A tryptophan on one of the target's helices offered its broad indole ring to several binder side chains at once. The target was the 3',5'-cyclic adenosine monophosphate phosphodiesterase CpdA from Thermaceae, and the binder was a 64-residue minibinder. All structures and binding outcomes described here were computed, and none was measured in an assay.

Target sequence: MRIAVFSDIHGNLAALEAVLADLEDIRPDIVVVNGDLINRGPQNQEVIERLWEMPYRFTLGNHDDLVVKWRSQHESLKSLFDDPFFGATGWSAARLDKPHLDWLAALPHEVHLEALALRITHGSPRHYREGYDERLSEEALEQIIGAYPARYLVGSHTHRPYTRQHNGTMVWNTGAVGAPFNGDVRAQYLVLEVSDETLVPHFRQVEYDLEATLKAFRDSGMLEEGGLSAEIFYYETQNARSMLVPFWLWTQAQKRPLDKASWEAFRKADPERFVRSG

Starting binder sequence: MTEDERIREVFKEIARELRSGSISPERFKEQLKRFMVVVLFSPDNPVFSHFVKLIRDNNLPFDF

The two are predicted to dock like this:
């Protein structure tokens, strides 16, 4: 028995199609799409429509929820709607229709395969923004496992593959299909193989047509209409690196606003960040 | 100084400014924006823990 878990597609249709083609060789018995199908990338409607009739299980990611809340003008976001920095999210929300939004809003927070003692959540079972990586404390893991008992915990959200063991519990992070942050531009996901009552993880990396994705950013209108966040997401996708936090830290140190002029200055000050290794 | 330590220091600075009785409305909006940009779009765990504390300590209107 094989379980495929993939996540953080972020509107990257070419990366999604490459993963789905890879699954033809894997032939998994269960497929879980572990949240963040949309936002950050240009082909959100196409990604939803590619998946929503498949016999797959789904979880709600934080970007899926953000776009739904943005479109409904949720009170918690009220101060942000007119800020051009958030233009990519506004652009994404404006291009989804009621059936897409309703489908996303109905996604559960967890897939629990009880027979395998396996919990699959976009982040942790506590919150979809609490990701499994080397920075998550042992205390936090103890609290998670105490509240949500499992032999296996699978998460996503951080865009970085990860493995950890804590007191007999195995924790895996799938990495990202559409927006990796580990310097590898290939689509990344997880296959779990059931062997002798245990799960054996297989972390996969799948080549895809990245230039088609970058062309979709340019041709969809996302870069023209999505403001600075769209430009940041473009470069993050191109280079498989997080750029938002380094830029944010740099603007604070330079006493600069979060705007395009500051972004241009940042790119000139840190040119190595914008060149793929190798 | 590590990236985690730098993130923490920036959040402390943002929290201090948001609580200032002398902060201009324009600066208040900018600091709130800086807070929300990272909260909404950064997947880093140090950002998440600082976010929860900052929301609670400053009674901010965000429920993420």
């Amino acid at each position: 028995m094989r379980i495929a878990v993939f996540s953080d597609i972020h509107g990257n249709l070419a990366a999604l199609e490459a993963v789905l083609a890879d699954l033809e060789d894997i032939r998994p018995d269960i497929v879980v799409v572990n949240g963040d199908l949309i936002n950050r990338g240009p082909q959100n409607q196409e990604v939803i429509e590619r998946l929503w009739e498949m016999p797959y299980r789904f979880t709600l990611g934080n970007h899926d929820d953000l776009v739904v809340k943005w479109r409904s003008q949720h009170e918690s976001l009220k101060s942000l709607f007119d800020d051009p920095f958030f233009g990519a999210t506004g652009w994404s929300a404006a291009r989804l229709d009621k059936p897409h939004l309703d489908w996303l809003a109905a996604l559960p927070h967890e897939v629990h395969l009880e027979a395998l003692a396996l919990r699959i959540t976009h982040g942790s079972p506590r919150h979809y923004r609490e990701g499994y990586d080397e920075r998550l404390s042992e205390e936090a893991l103890e609290q998670i496992i105490g509240a949500y008992p499992a032999r296996y915990l699978v998460g996503s959200h951080t865009h970085r593959p990860y493995t950890r063991q804590h007191n007999g519990t195995m924790v895996w992070n799938t990495g990202a299909v559409g927006a990796p942050f580990n310097g590898d531009v290939r689509a990344q996901y997880l296959v779990l193989e059931v062997s002798d009552e245990t799960l054996v993880p297989h972390f996969r990396q799948v080549e895809y047509d990245l230039e088609a994705t970058l062309k979709a950013f340019r041709d969809s209108g996302m870069l023209e209409e999505g403001g600075l966040s769209a430009e940041i997401f473009y470069y993050e996708t191109q280079n498989a690196r997080s750029m938002l936090v380094p830029f944010w830290l740099w603007t604070q140190a330079q006493k600069r606003p979060l705007d395009k002029a500051s972004w241009e200055a940042f790119r000139k000050a840190d040119p190595e960040r914008f060149v793929r290794s190798g | 100084m590590t990236e985690d330590e730098r993130i923490r220091e920036v959040f402390k600075e943002i929290a201090r400014e948001l609580r200032s009785g002398s902060i201009s409305p324009e600066r208040f909006k900018e600091q709130l924006k800086r807070f929300m940009v990272v909260v909404l779009f950064s997947p880093d765990n140090p950002v998440f823990s600082h976010f929860v504390k900052l929301i609670r300590d400053n009674n901010l209107p965000f429920d993420f």

At the start, the binder's first helix lay against target Trp248 and Leu249, and its second covered target Phe85 and Phe86. The following loop and third helix met a more polar region, including target His157 and Arg135. Below, every replacement is in the binder, and the partners it contacts belong to the target.

Trial 1 combined Met36 to Phe, Leu40 to Met and Phe64 to Val. The computed binding call was a loss, leaving the starting design as the running best. Phe36 kept the contact with Leu80, Met40 traded Leu66 for Phe86 and Arg129, and Val64 formed backbone hydrogen bonds to His127 and Arg129. Elsewhere, binder Lys33 lost its hold on Phe85 and Leu258, which may have outweighed the additions.

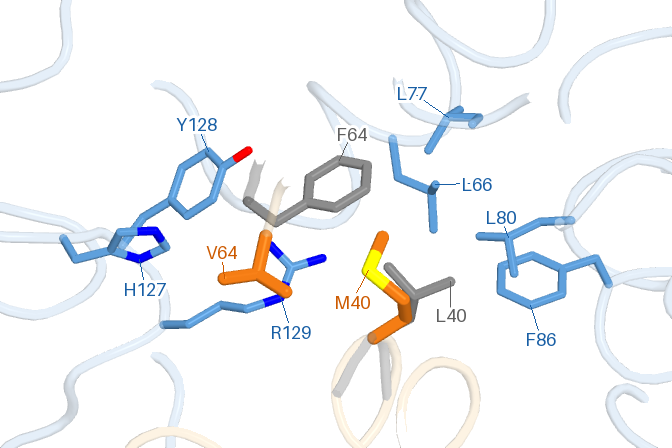
Leu40 to Met and Phe64 to Val near target Leu66, Phe86, His127 and Arg129, with old side chains gray, new ones orange and target residues blue. Throughout, dashed lines are the polar contacts of just the one model drawn; the text counts only contacts that most of the models share.

Trial 2 made Val37 to Phe, Pro61 to Glu and Phe64 to Ala. The predicted outcome for target engagement was a loss. Phe37 reached the same hydrophobic partners as valine, Glu61 found no steady partner, and Ala64 made a backbone hydrogen bond to Arg129. Binder Lys33 lost its salt bridge with Asp83, possibly disturbed by the larger ring a helical turn away.

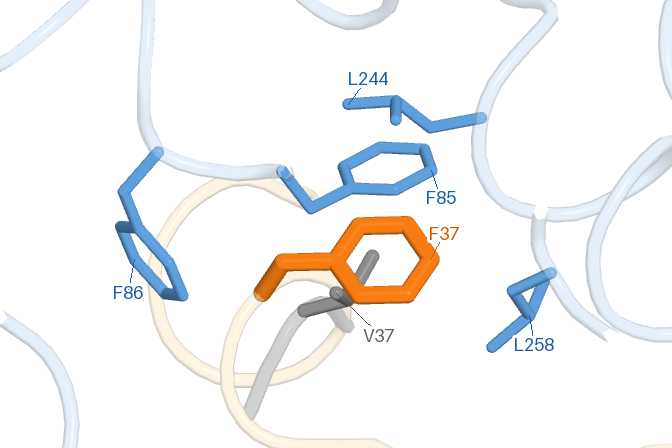
Val37 to Phe beside target Phe85, Phe86, Leu244 and Leu258.

In trial 3, the variant with Val10 to Leu, Glu13 to Asp and Pro43 to His was predicted to engage the target far less strongly than the running best. Leu10 kept valine's partners, but the shorter Asp13 lost the hydrogen bond to Gln252. His43 hydrogen-bonded to the His157 backbone, while binder Ile7 came away from Val245 and Trp248, suggesting a poorer seat for the first helix.

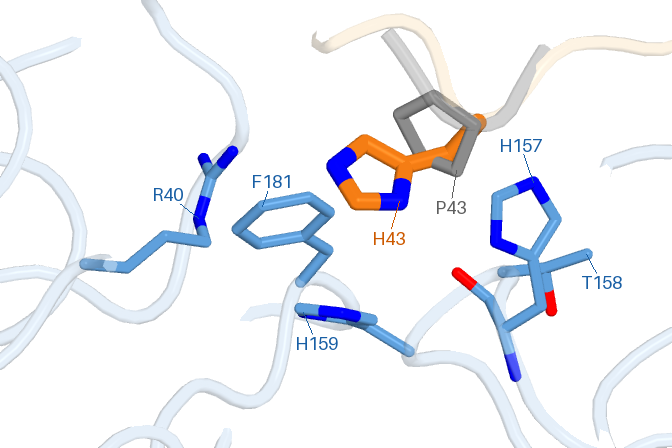
Pro43 to His among target His157, Thr158, His159 and Phe181.

Trial 4 paired Lys33 to Asn with Asn45 to Asp. Modelled binding trailed that of the running best by a wide margin, and the variant could not be placed reliably. Asparagine could not reproduce the lysine's salt bridge with Asp83, and Asp45 would put a negative charge beside Asp133, a former hydrogen-bond partner. Either could have been responsible.

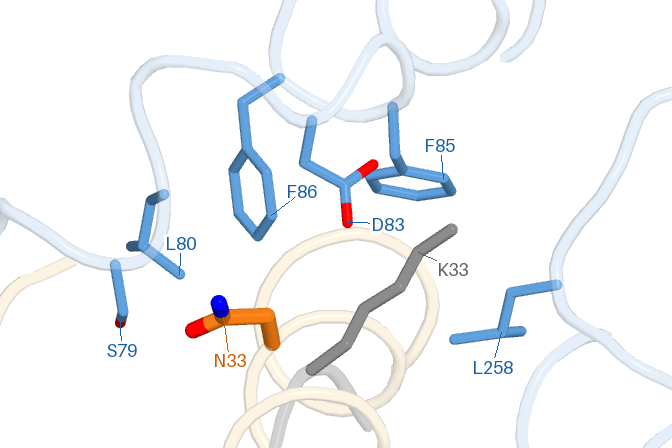
Lys33 to Asn near target Asp83, Phe85 and Leu258, with the variant laid onto the earlier pose.

Trial 5 introduced Asp4 to Asn and Asn45 to Pro. Relative to the running best, these strengthened the predicted association, and both were carried forward. Asn4 gave up the salt bridge with Arg135, while Pro45 exchanged hydrogen bonds to Gly131 and Asp133 for packing against Asp133, Arg135, Leu136 and Thr158. Proline suits the start of a helix and may have steadied the third one, although its effect was not isolated.

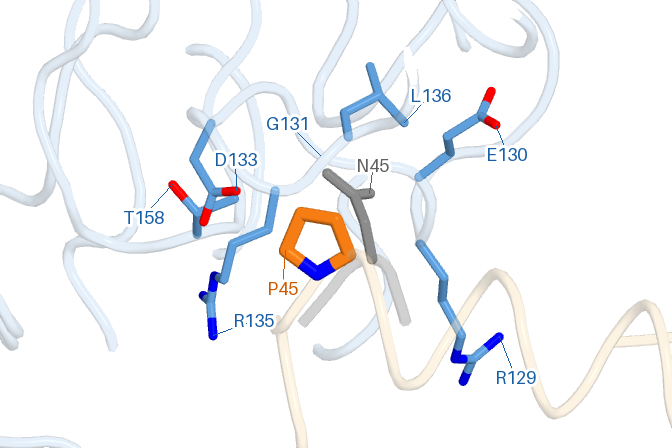
Asn45 to Pro beside target Asp133, Arg135, Leu136 and Thr158.

For trial 6, Arg34 to Lys with Pro46 to Gln, the computed binding call was a loss. Lys34 reached the Arg256 backbone but lacked arginine's hydrogen bonds to Thr251 and Gln252. Gln46 still touched Arg135, while neighbouring Pro45 lost Thr158. Either the thinner polar network or a looser helix start could account for the result.

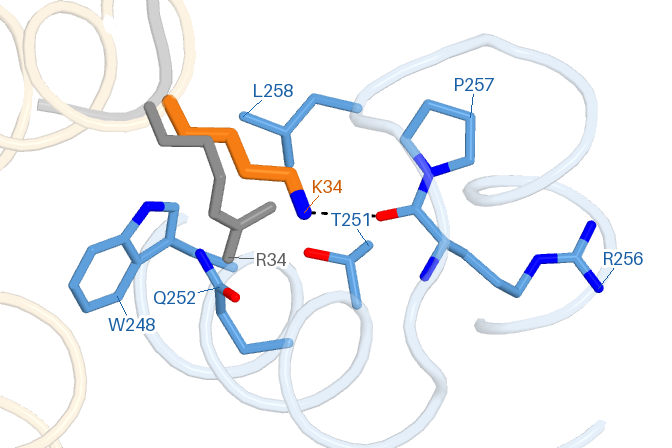
Arg34 to Lys near target Trp248, Thr251, Gln252 and Arg256.

Trial 7 comprised Arg6 to Glu, Ser42 to Ala and Phe64 to Glu. The modelled outcome for engagement was a loss. Glu6 still lay against Leu249, and Ala42, like serine, only grazed the target. Glu64 lost a backbone hydrogen bond to His127, but these small contact changes did not clearly explain the outcome.

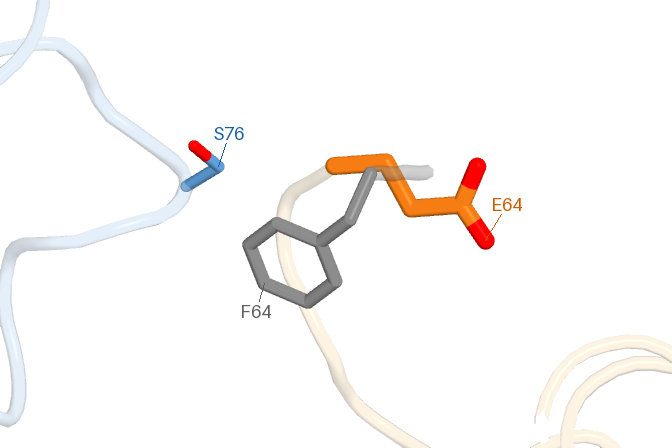
Phe64 to Glu near target Ser76, with the old binder laid onto the new pose.

Trial 8 tested Leu40 to Tyr, Pro43 to Arg and Phe51 to Met. The variant was predicted to engage far less strongly than the running best, and no dependable arrangement emerged. Phe51 had lacked a steady partner, whereas Leu40 had rested on Leu66 and Pro43 on His157, Thr158 and Phe181. Larger side chains at these two positions may have crowded the interface.

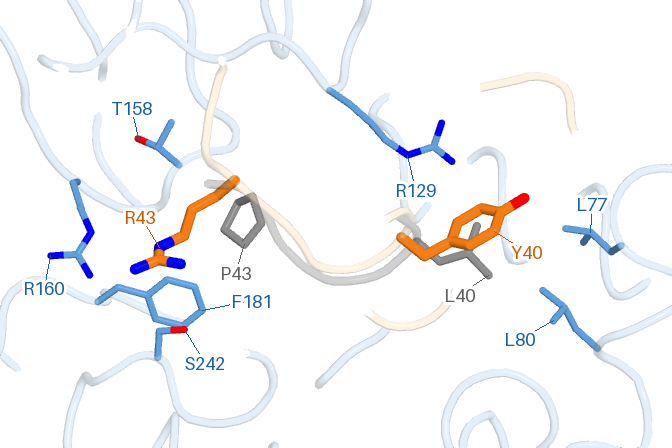
Leu40 to Tyr and Pro43 to Arg near target Leu80, Arg129, Thr158 and Phe181.

Trial 9 made Arg6 to Gln, Glu13 to Asp and Pro45 to Asn. Predicted binding trailed that of the running best. Gln6 retained Leu249, and Asp13 lost only a marginal contact with Gln252. The restored Asn45 hydrogen-bonded to the Gly131 backbone but gave up proline's packing, consistent with proline having contributed in trial 5.

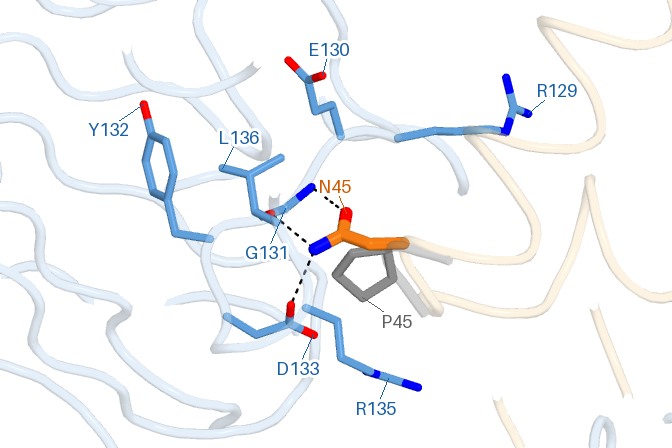
Pro45 to Asn beside target Gly131, Asp133, Arg135 and Leu136.

Trial 10 combined Leu40 to Ile, Phe41 to Gln and Phe64 to Trp. Relative to the running best, these greatly weakened the modelled association. Ile40 added Phe86, and Trp64 rested on Arg129. Gln41 gained hydrogen bonds but lost packing against Leu66, Phe85, Phe233 and Leu244, suggesting that a polar amide was a poor filling for this hydrophobic pocket.

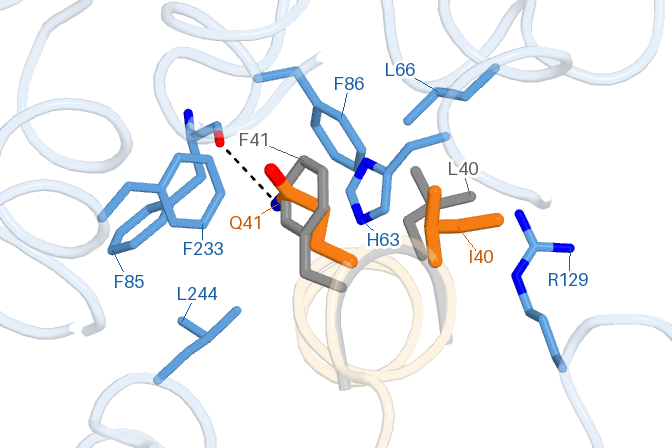
Phe41 to Gln and Leu40 to Ile among target Leu66, Phe85, Phe86 and Phe233.

For trial 11, Arg6 to Lys, Phe11 to Met and Leu40 to Tyr, the computed binding call was a large loss. Lys6 kept Leu249, and Tyr40 extended to Leu77, Leu80, Phe86 and Arg129. However, Met11 lost the aromatic contact with Trp248, and binder Arg34 lost its backbone hydrogen bond to that residue. The tyrosine's wider reach apparently did not compensate.

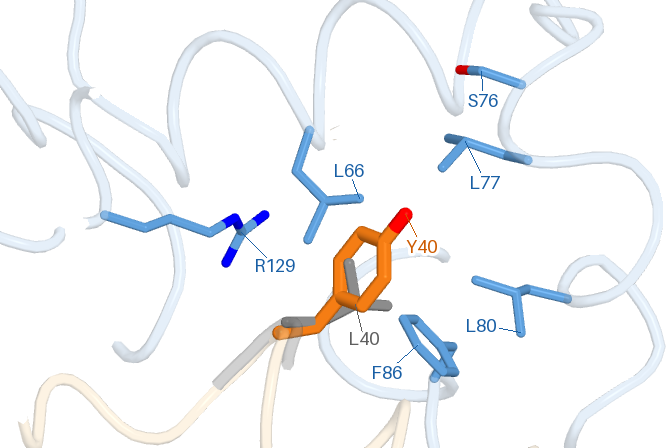
Leu40 to Tyr among target Leu66, Leu77, Leu80, Phe86 and Arg129.

Trial 12 introduced Glu13 to Lys, Phe41 to Leu and Phe51 to Tyr. The predicted outcome for engagement was a loss. Lys13 and Tyr51 only brushed the target. Leu41 held Phe85, Phe86 and Phe233 but no longer packed against His63, Leu66 or Leu244. Binder Lys33 and Pro43 also shed contacts, so the cause remained uncertain.

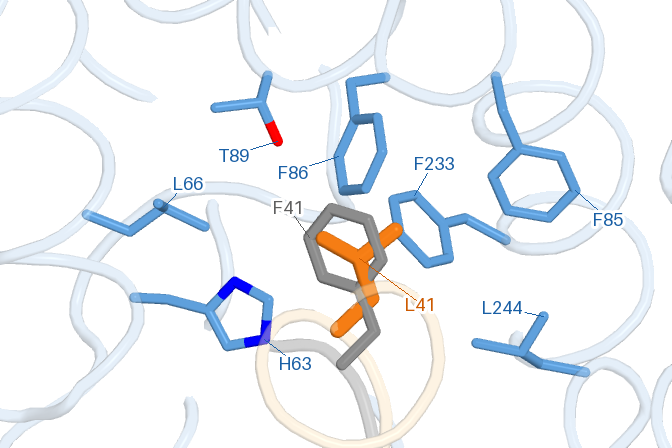
Phe41 to Leu among target Phe85, Phe86, Phe233 and Leu244.

In trial 13, the variant with Val37 to Lys, Phe41 to Leu and Pro46 to Lys was predicted to engage more strongly than the running best, and it took that place. Lys37 laid its hydrocarbon stem against Phe85 and Phe86 and took over the Asp83 salt bridge from binder Lys33, suiting a hydrophobic patch with an acidic rim. Lys46 added a hydrogen bond to the Arg135 backbone. Leu41 packed as in trial 12, so the lysines were the likelier source of the gain.

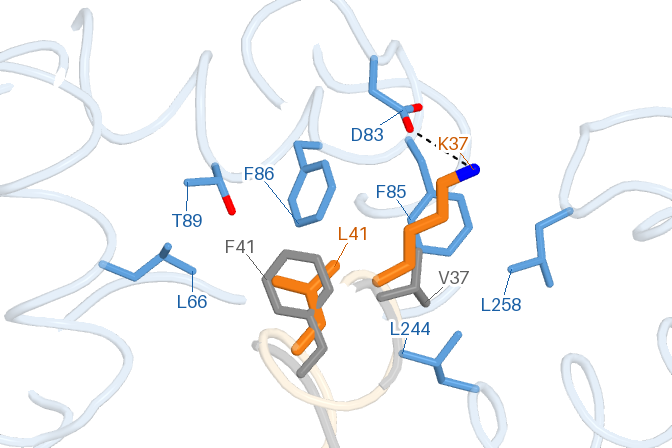
Phe41 to Leu and Val37 to Lys near target Asp83, Phe85 and Phe86.

Trial 14 made Val10 to Ser, Ser42 to Ile and Phe48 to Val. Modelled binding fell far behind that of the running best, with no trustworthy placement. Val10 had covered Trp248 and Gln252, and Phe48 had lain against His127, Arg129 and Glu130. Shrinking both probably removed useful packing, while Ile42 may have been too bulky beside Leu244 and Val245.

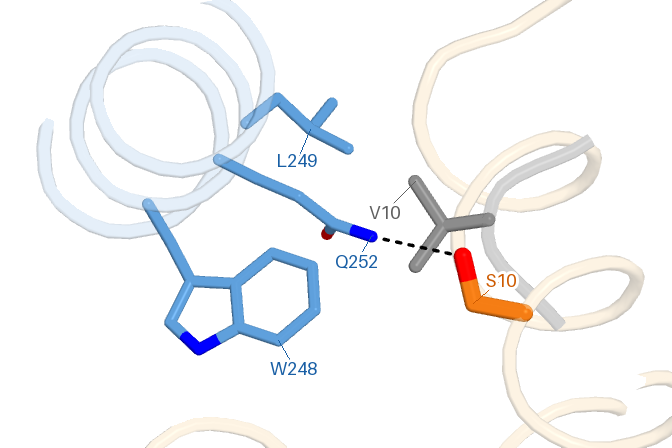
Val10 to Ser near target Trp248, Leu249 and Gln252.

Trial 15 comprised Ile7 to Asn, Arg34 to Gln and Lys37 to Gln. Relative to the running best, these sharply weakened the predicted association. Asn7 lost Val245 and Trp248, and Gln37 reduced the Asp83 salt bridge to a neutral hydrogen bond. Gln34 still made hydrogen bonds, to Trp248 and Gln252, making the other replacements the more plausible causes.

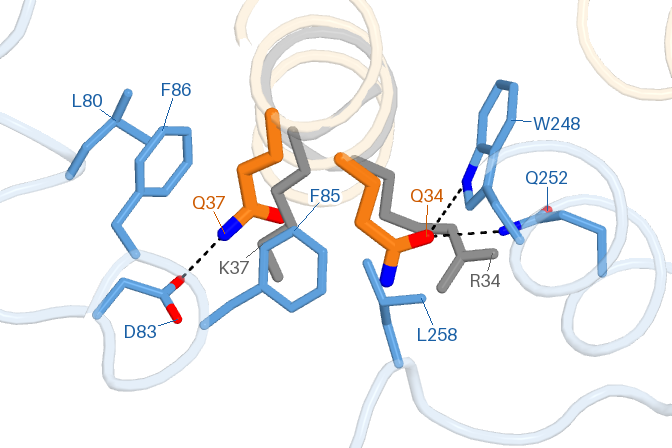
Lys37 to Gln and Arg34 to Gln near target Asp83, Phe85, Trp248 and Gln252.

For trial 16, Asn4 to Lys with Leu41 to Lys, the computed binding call was a large loss, and the model found no reliable fit. Lys4 would bring a like charge toward Arg135, which asparagine had hydrogen-bonded. Lys41 would bury a charge among Phe85, Phe86 and Phe233, probably the greater penalty.

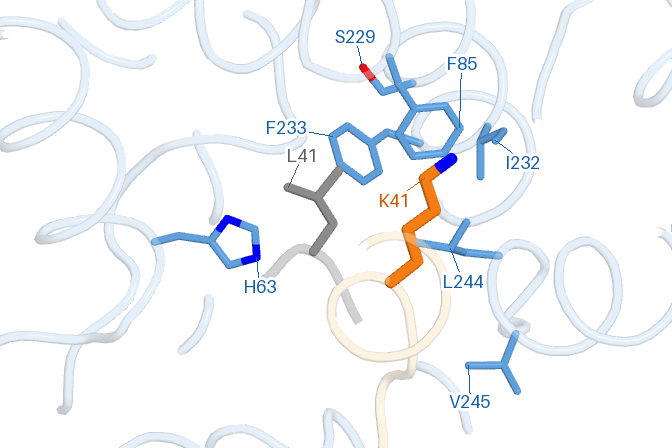
Leu41 to Lys near target Phe85, Phe233 and Leu244, with the variant laid onto the earlier pose.

Trial 17 combined Arg34 to Thr, Met36 to Phe and Pro43 to Asp. The predicted outcome for engagement was an improvement, and all were retained. Asp43 formed a salt bridge with Arg40 and hydrogen bonds to Asn62, His63 and His159, which plausibly offset its closeness to the target's Asp36. Phe36 packed against Leu80, and binder Lys33 regained Asp83. Thr34 kept only Leu258, so arginine's hydrogen bonds were dispensable in this setting. No replacement was tested alone.

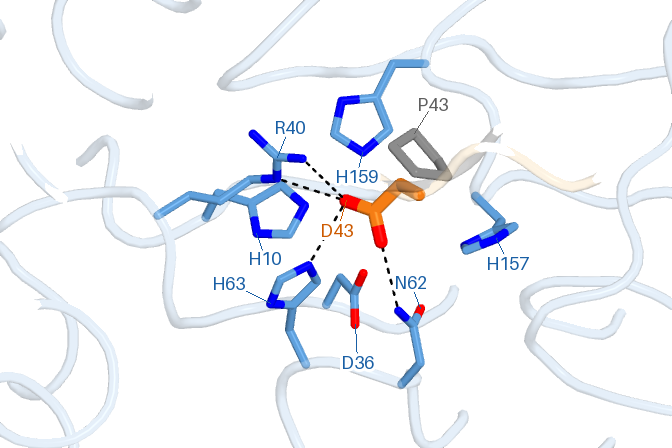
Pro43 to Asp among target Asp36, Arg40, Asn62, His63 and His159.

This variant was the best overall, with a confidently modelled interface and predicted binding far better than that of the starting design. It carried Asn4, Thr34, Phe36, Lys37, Leu41, Asp43, Pro45 and Lys46.

Final binder sequence: MTENERIREVFKEIARELRSGSISPERFKEQLKTFFKVVLLSDDPKVFSHFVKLIRDNNLPFDF

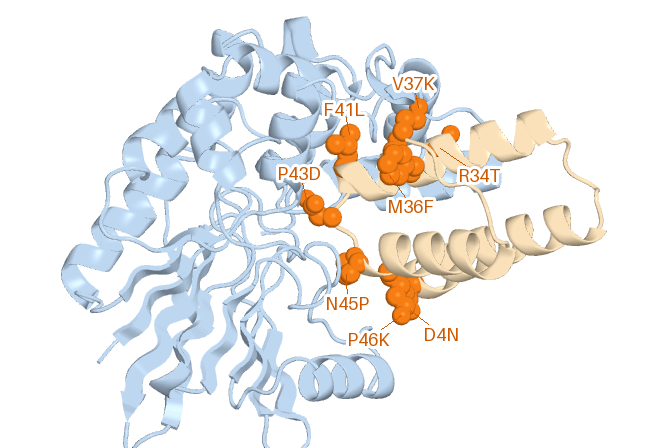
The final complex, with the target pale blue, the binder pale orange and side chains that differ from the start as orange spheres.

With the caution that replacements were always tested in groups, the predictions favored hydrophobic side chains at binder positions 7, 10 and 11, over the target helix bearing Val245, Trp248 and Leu249. They also favored leucine or phenylalanine at position 41, against target Phe85, Phe86 and Phe233, and phenylalanine at 48, against target His127 and Arg129. Around this core, the preferred pattern was lysine at 33 and 37 for target Asp83, aspartate at 43 for target Arg40 and the nearby histidines, and proline at 45 followed by lysine at 46 near target Arg135. The predictions argued against polar or charged residues at 7, 10 and 41, tyrosine at 40, and histidine or arginine at 43. Extra contacts at one position were not enough to improve predicted binding in several variants that lost packing elsewhere.